# Minibinder contacts on a Sorangiineae CAP domain

The binder covered a patch of helices, a neighbouring strand and a loop rich in tryptophan and arginine on its target, a CAP domain-containing protein from unclassified Sorangiineae. All structures and outcomes here are computed predictions, untested by experiment.

Target sequence: MVAASAGCEGAADSDSPSTGDLSTETRGNDPPPALADLDEARRYNLDRVNAYRAEEGVPPLVLDETLNAFAQAASEQLSADHVPHKYFKTNVYKCNCNLGAENQGAPNGWRWRRLDVQIEQILAQMMISPGHRKNMLNPEYKRLGIGFVNPGENLYFTNDFGR

Starting minibinder, 87 residues: DDLDDDDDLDDDERDRLDDAFSDLADSLRKRLRRSGLDDSSRDIVFSGTLRVGDHPFDWRVRLDKNGRAVFEFRREGSRRIQRLEIF

Modelled complex:
């Protein structure tokens, strides 16, 4: 087991000083506006994934409406029965959309107020997880589909990666 | 009911908390890569405390060998754990 100790707190002082330094004097604005609609939320998700890909020298993905519909249905199924990847496993052959991988997230008891924060935190955690990071950074993928259920509450999040 | 949010943070403090957890995630990702432990062959746990102003938070990230990841946090001493599952 590799554990991040209390020293992680001290060694990762970026985790603490950021809070004291982050915005107390630089918050000239109220909090950034919440994402206005689903299209804006999908673009934000795409932009964040592409920022991670750019850090690794990997070409950007583009949104694909067929994959968006697939990912939305996947999030709807996840919200109904909490069985990860069930829609993907059942339906991937039916979409004829060259879908290669799926990442999903589901907060439980999570009370974040803003959808952009939920998206960013989910993606940040996926970048820690080796299998999820591999999907996000795979240079064979060209397209992204995105589905959200209950944005701003207990979000059911799906990213589908296609060639 | 409308008080089931265990964080008594104002909006500015919530924004700083969000930024701090984003920074933490970036730091853990880089640390994992540097250590050579960034494959999916074993369970890995990170945990610690971070502070937003005077508000300490306990946090934990668990990566399991089956590809599930769980991020949890709470205000230190709180009965409420907020959890994010990644599949």
């Amino acid at each position: 087991m590799v554990a991040a100790s209390a020293g992680c707190e001290g060694a990762a002082d970026s985790d603490s000083p950021s809070t004291g330094d982050l915005s107390t004097e630089t918050r000239g604005n109220d909090p950034p506006p919440a994402l206005a609609d689903l299209d804006e939320a999908r673009r934000y998700n795409l932009d964040r994934v592409n920022a991670y890909r750019a850090e690794e020298g990997v070409p950007p993905l583009v949104l694909d409406e067929t994959l968006n519909a697939f990912a939305q249905a996947a999030s709807e199924q996840l919200s109904a029965d909490h069985v990860p990847h069930k829609y993907f496993k059942t339906n991937v052959y039916k979409c004829n959309c060259n879908l290669g991988a799926e990442n999903q997230g589901a907060p439980n008891g999570w009370r974040w107020r803003r959808l952009d924060v939920q998206i960013e935190q989910i993606l940040a955690q996926m970048m820690i997880s080796p299998g999820h990071r591999k999907n996000m950074l795979n240079p064979e993928y060209k397209r992204l589909g995105i589905g959200f259920v209950n944005p701003g509450e207990n979000l059911y999040f799906t990213n589908d990666f296609g060639r | 009911d409308d008080l089931d949010d265990d964080d008594d943070l104002d909006d500015d403090e919530r924004d700083r908390l969000d930024d701090a957890f984003s920074d933490l995630a970036d730091s853990l990702r880089k640390r994992l890569r540097r250590s050579g432990l960034d494959d999916s062959s074993r369970d890995i746990v990170f945990s610690g405390t971070l502070r937003v102003g005077d508000h300490p938070f306990d946090w934990r990230v668990r990566l399991d060998k089956n590809g599930r990841a769980v991020f949890e946090f709470r205000r230190e001493g709180s009965r409420r754990i907020q959890r994010l599952e990644i599949f």

At the start, the binder's helix 1 lay across target I128, and its strand 4 paired with the target backbone at Q104, A106 and N108. In each round a script changed the parent sequence, meaning the best design up to that point.

## Helix 1 and the C terminus

Round 1 made L32F in helix 1, and the variant was dropped because predicted binding worsened. Leucine and phenylalanine both rested against target I128, but the binder shifted, separating its L63 from target I128 and its F71 from target W110. The larger ring may have kept its own contact at the expense of others.

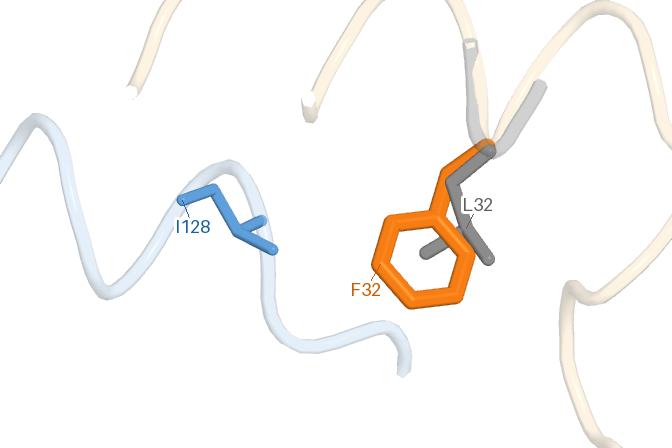
L32F beside target I128, with the old binder overlaid on the new pose; old side chains are gray, new ones orange and target residues blue. Dashes in these pictures mark polar contacts in a single prediction; the text counts only contacts that most of the models share.

Round 2 made F87Y, which would be expected to bind more tightly than the parent sequence and was kept. This strand 4 residue still lay against target P84, H85 and Q104 and retained its backbone hydrogen bonds, while losing contact with target G105 and A106. The added hydroxyl had no evident partner, so the contacts did not explain the gain.

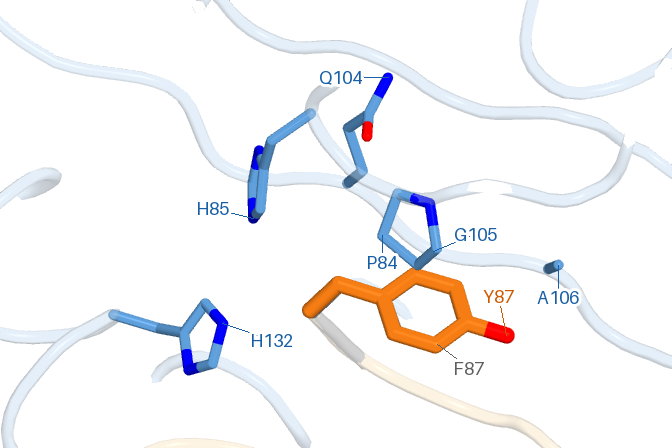
F87Y among target P84, H85, Q104, G105, A106 and H132.

## The sheet and the loop after helix 1

Round 3 combined S47R and A69V; the computed verdict was beneficial, and both were carried forward. Position 47, in strand 1, had no stable target contact before or after. In strand 3, alanine had grazed target S129, and valine also brushed Q125. The binder resettled, bringing its D38 against target P130 and its G67 backbone into hydrogen bonds with target S129 and H132. The benefit may have been indirect, and neither change was tested alone.

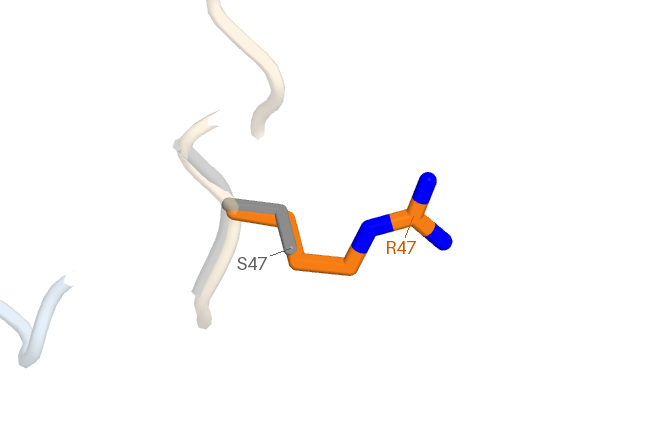
S47R, with the old binder overlaid on the new pose and no target residue near enough to draw.

Round 4 introduced S40D and F73Y, and the modelled complex bound more tightly than that of the parent sequence, so both stayed. Where the loop serine had lacked a steady partner, aspartate met target P130 and hydrogen-bonded to the G131 backbone. In strand 3, tyrosine kept the ring contact with target W110 and added a hydrogen bond to R113. Some contacts elsewhere were exchanged. Carboxylates suit backbone NH groups and hydroxyls can accept a bond from arginine, so either change could have helped.

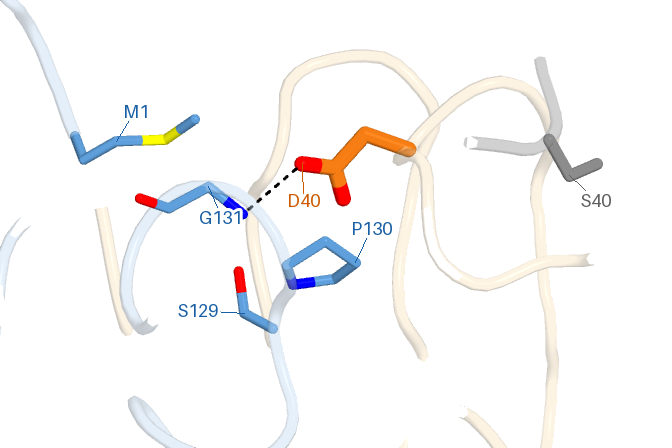
S40D near target M1, S129, P130 and G131, with the old binder overlaid on the new pose.

## The rim and the face of the sheet

Round 5 tried R14D and D15T in helix 1, with no predicted gain or loss, and the parent sequence stood. Aspartate at 14 removed a like-charge pairing with target R113 and formed a salt bridge with R111. Position 15 traded contact with target R27 for a hydrogen bond to the E25 backbone. Losses elsewhere, including the salt bridge from binder D6 to target R113, may have offset this favorable-looking chemistry.

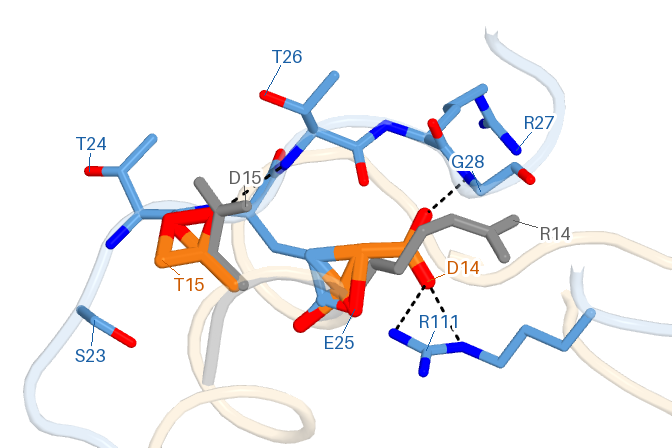
R14D and D15T near target S23 to G28 and R111, with the old binder overlaid on the new pose.

Round 6 made R80M, which would be expected to bind about as tightly as the parent sequence and was not adopted. The loop arginine had only skimmed target W112, and methionine only skimmed R111, suggesting that neither contributed much. Binder D6 again lost its salt bridge.

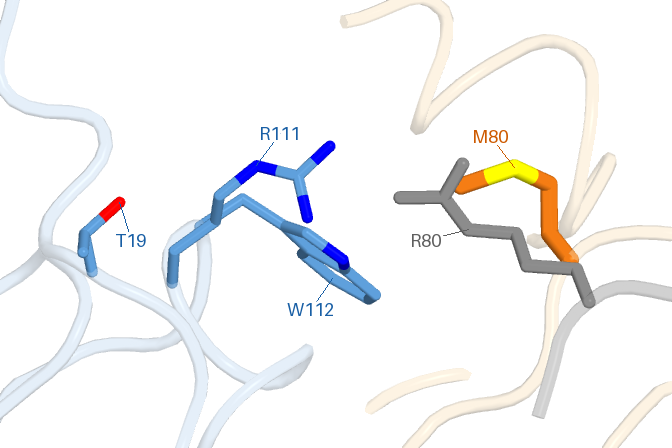
R80M near target T19, R111 and W112.

Round 7 paired D39A with F71W; the prediction was strongly detrimental. Loop position 39 gave up a faint contact with target P130. In strand 3, phenylalanine had lain against target W110 and Q125, whereas tryptophan met only Q125. Binder L32 also left target I128, and binder R33 lost its salt bridge to target E56. The bulky indole plausibly displaced the binder, although D39A may have shared the blame.

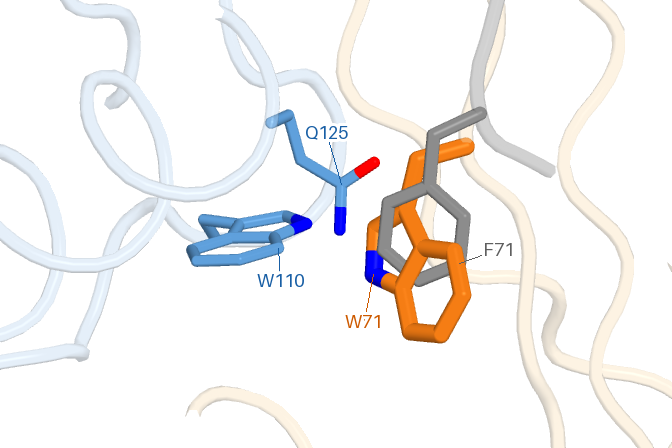
F71W with target W110 and Q125.

Round 8 brought R14Y and I86F, and the modelled complex bound less tightly than that of the parent sequence. Tyrosine at 14 stayed against target R113 without the charge repulsion. Phenylalanine at 86 retained target I122, Q125 and M126 but lost H132, which also lost its hydrogen bond to binder G67. A ring may have fitted this strand 4 site less well than isoleucine, though the changes were not separated.

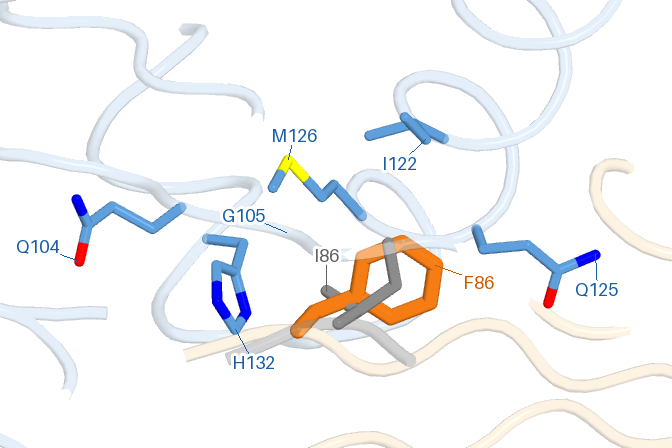
I86F among target Q104, G105, I122, Q125, M126 and H132.

Round 9 tried D15E and Y87F, which left predicted binding about level, so the parent sequence kept D15 and Y87. Glutamate lost the contact with target R27. Phenylalanine gained target A106 and lost a backbone hydrogen bond to M1. Since this undid round 2 at no clear cost, tyrosine's advantage may have depended on context or been masked by D15E.

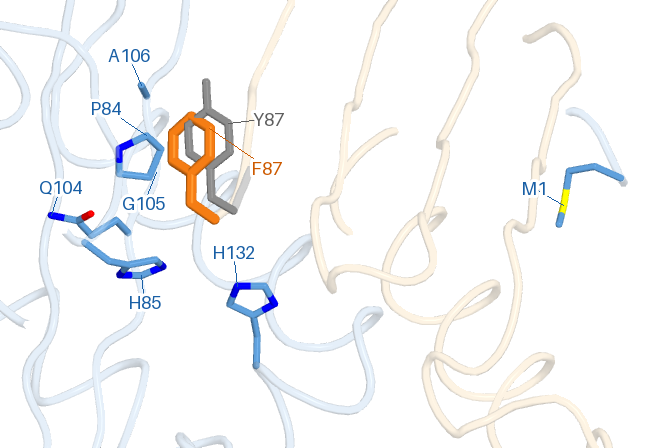
Y87F among target M1, P84, H85, Q104 to A106 and H132.

Round 10 made R68K in strand 3; one would expect much the same affinity as the parent sequence, and it was set aside. Arginine had lightly touched target D13 and P84, while lysine kept the charge but found no lasting partner. Those contacts appeared dispensable.

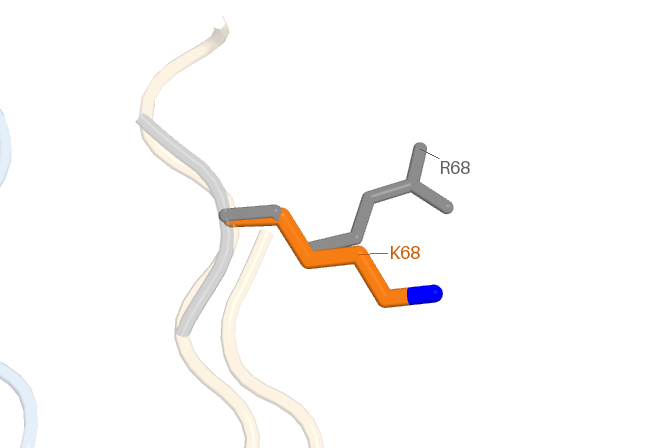
R68K, with the old binder overlaid on the new pose and no target residue within drawing range.

## Strand 4 and the target's helical patch

Round 11 combined L84I and I86V; the computed effect was inconsequential, and neither was kept. Isoleucine at 84 preserved leucine's contacts with target P107, Q121, I122 and Q125 and added W110. The shorter valine at 86 held target M126 but no longer reached I122, Q125 or H132. Either both aliphatic swaps were tolerated or their effects cancelled.

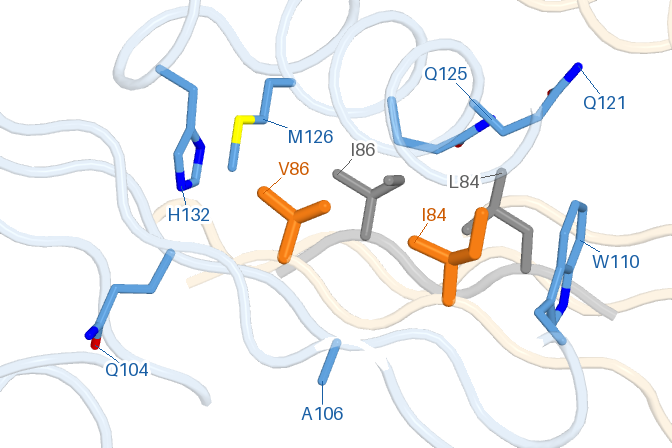
L84I and I86V with target Q104, A106, W110, Q121, Q125, M126 and H132.

Round 12 introduced L84F and E85R, and the variant was predicted to bind far less tightly than the parent sequence. Binder L84 had nestled between target P107 and the helix bearing I122, while binder E85 paired with the target A106 backbone. The variant could not be placed reliably, so its contacts were unknown. Crowding by the ring, the charge reversal or both might have disrupted the strand pairing.

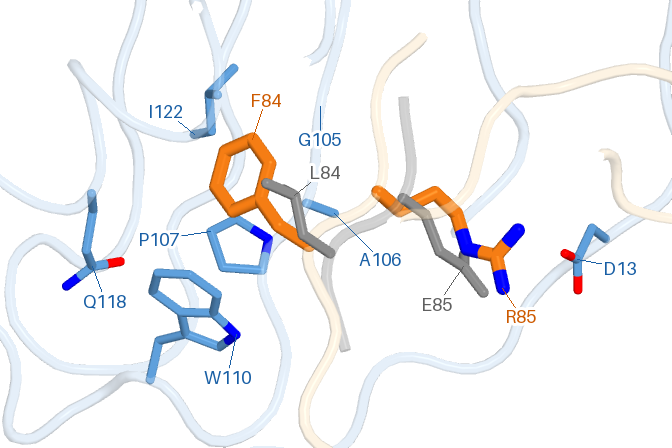
L84F and E85R overlaid on the earlier design's pose, near target D13, G105 to P107, W110, Q118 and I122.

Round 13 tried D38T and E85I, and was discarded for weaker predicted binding. Threonine lost the loop aspartate's salt bridge to target R133 and its contact with P130, and binder L32 came away from target I128 and P130. Isoleucine at 85 maintained the backbone bond to target A106. This pointed toward the lost carboxylate, without clearing E85I.

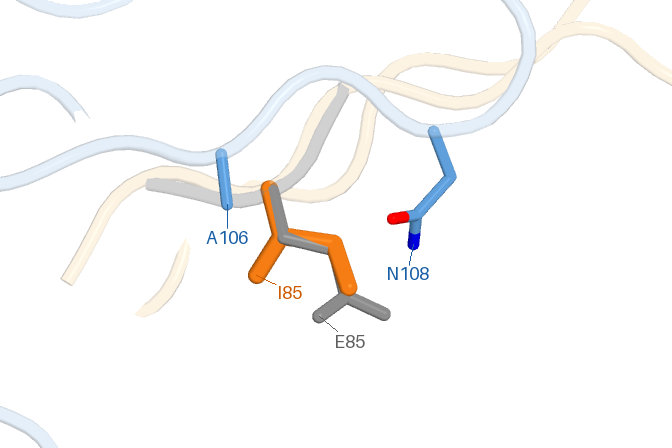
E85I beside target A106 and N108, with the old binder overlaid on the new pose.

Round 14 made D4P and L63Y, which would be expected to bind far more weakly than the parent sequence. Loop position 4 had no steady partner in either form. In strand 2, tyrosine kept leucine's contact with target I128, added S129 and hydrogen-bonded to Q125. However, binder A25 left target I128 and binder R14 left target R113. The larger residue may have pushed helix 1 out of place, though proline could also have altered the backbone.

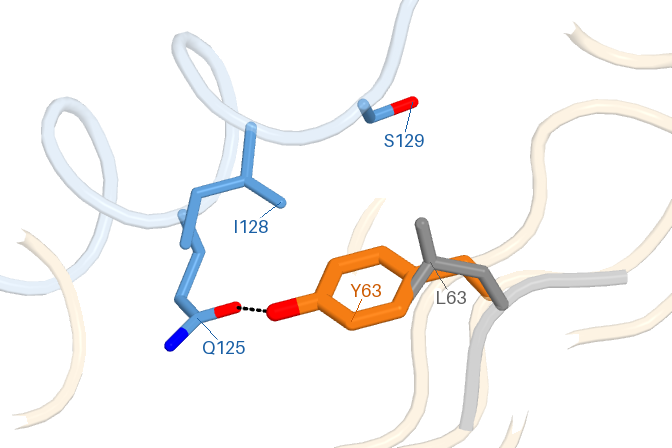
L63Y with target Q125, I128 and S129, with the old binder overlaid on the new pose.

## The outer edge

Round 15 paired D15E with R68T; the predicted verdict was neutral, and the parent sequence remained. Position 15 lost target R27, and position 68 lost its glancing contacts with target D13 and P84. As in rounds 9 and 10, these peripheral contacts seemed to matter little.

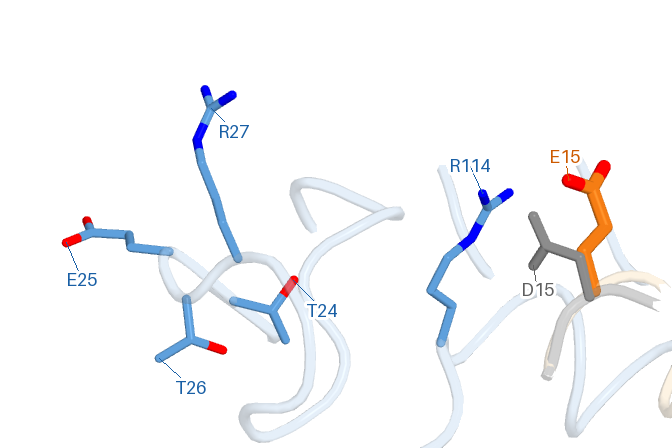
D15E near target T24 to R27 and R114.

Round 16 brought D26A and R80L, and the modelled complex held about as tightly as that of the parent sequence, which was retained. Position 26 in helix 1 had no stable target contact either way, and leucine at 80 grazed target W112 as arginine had. The binder stayed in place, and its D6 lost the salt bridge to target R113 without evident cost.

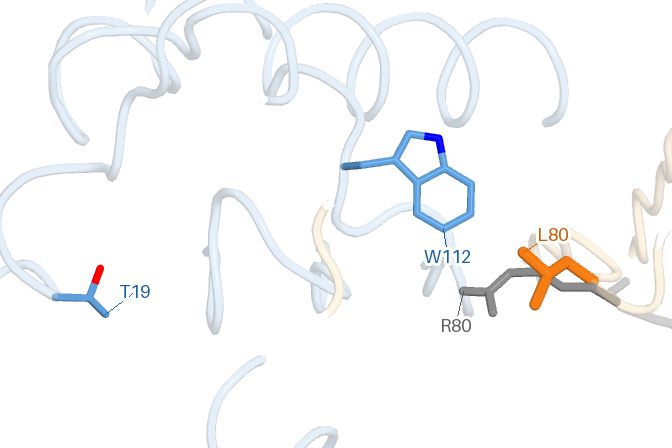
R80L near target T19 and W112.

Round 17 tried D19W and R80L, and the variant was dropped as a weaker predicted binder. Position 19 in helix 1 lost a slight contact with target R27, position 80 lost its own with target W112, and the binder shifted. Because R80L had been tolerated in round 16, the large tryptophan without a steady partner was the likelier cause, though the contacts gave no clear mechanism.

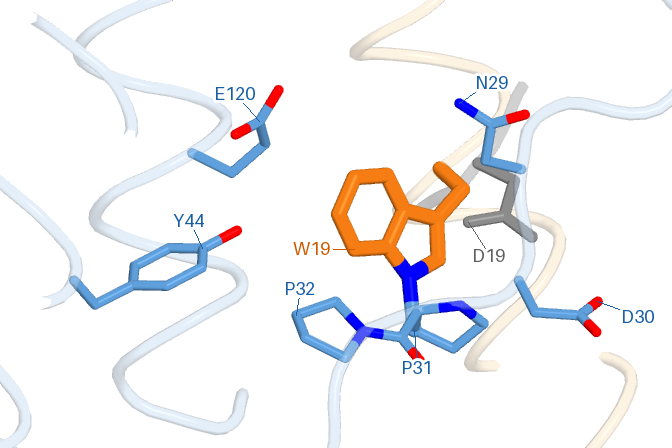
D19W near target N29 to P32, Y44 and E120, with the old binder overlaid on the new pose.

## The whole interface

The best design came from round 4 and carried S40D, S47R, A69V, F73Y and F87Y. Its interface was modelled with confidence, and its predicted binding was far better than that of the start.

Final sequence: DDLDDDDDLDDDERDRLDDAFSDLADSLRKRLRRSGLDDDSRDIVFRGTLRVGDHPFDWRVRLDKNGRVVFEYRREGSRRIQRLEIY

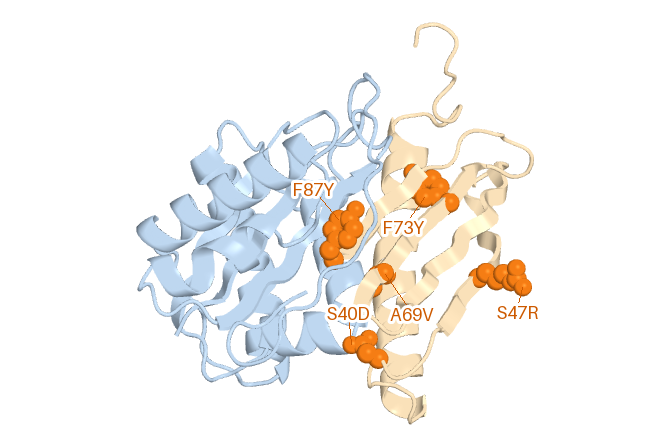
The final complex, with the target pale blue, the binder pale orange and side chains that differ from the start as orange spheres.

The predictions favored a binder strand paired with the target backbone from Q104 to N108, carrying aliphatic side chains at 84 and 86 and tyrosine or phenylalanine at 87. Around target I128 they favored the modestly sized hydrophobic binder residues A25, L28, L32 and L63. Target W110 was covered by binder F71 and Y73.

Polar contacts ringed this core, with binder R29 and R33 facing target E55 and E56, binder D38 facing target R133, and binder D40 meeting the target G131 backbone. D40 and Y73 were supported only as a pair, as were R47 and V69. Binder positions 15, 68 and 80 tolerated substitutions without predicted gain.

The main thing the predictions disfavored was added bulk in the core. Every variant with a larger aromatic residue at binder position 32, 63, 71, 84 or 86 fared worse, although only L32F was tested alone. The variants that removed the acid at 38 or placed tryptophan at 19, each alongside another change, were also predicted to bind more weakly.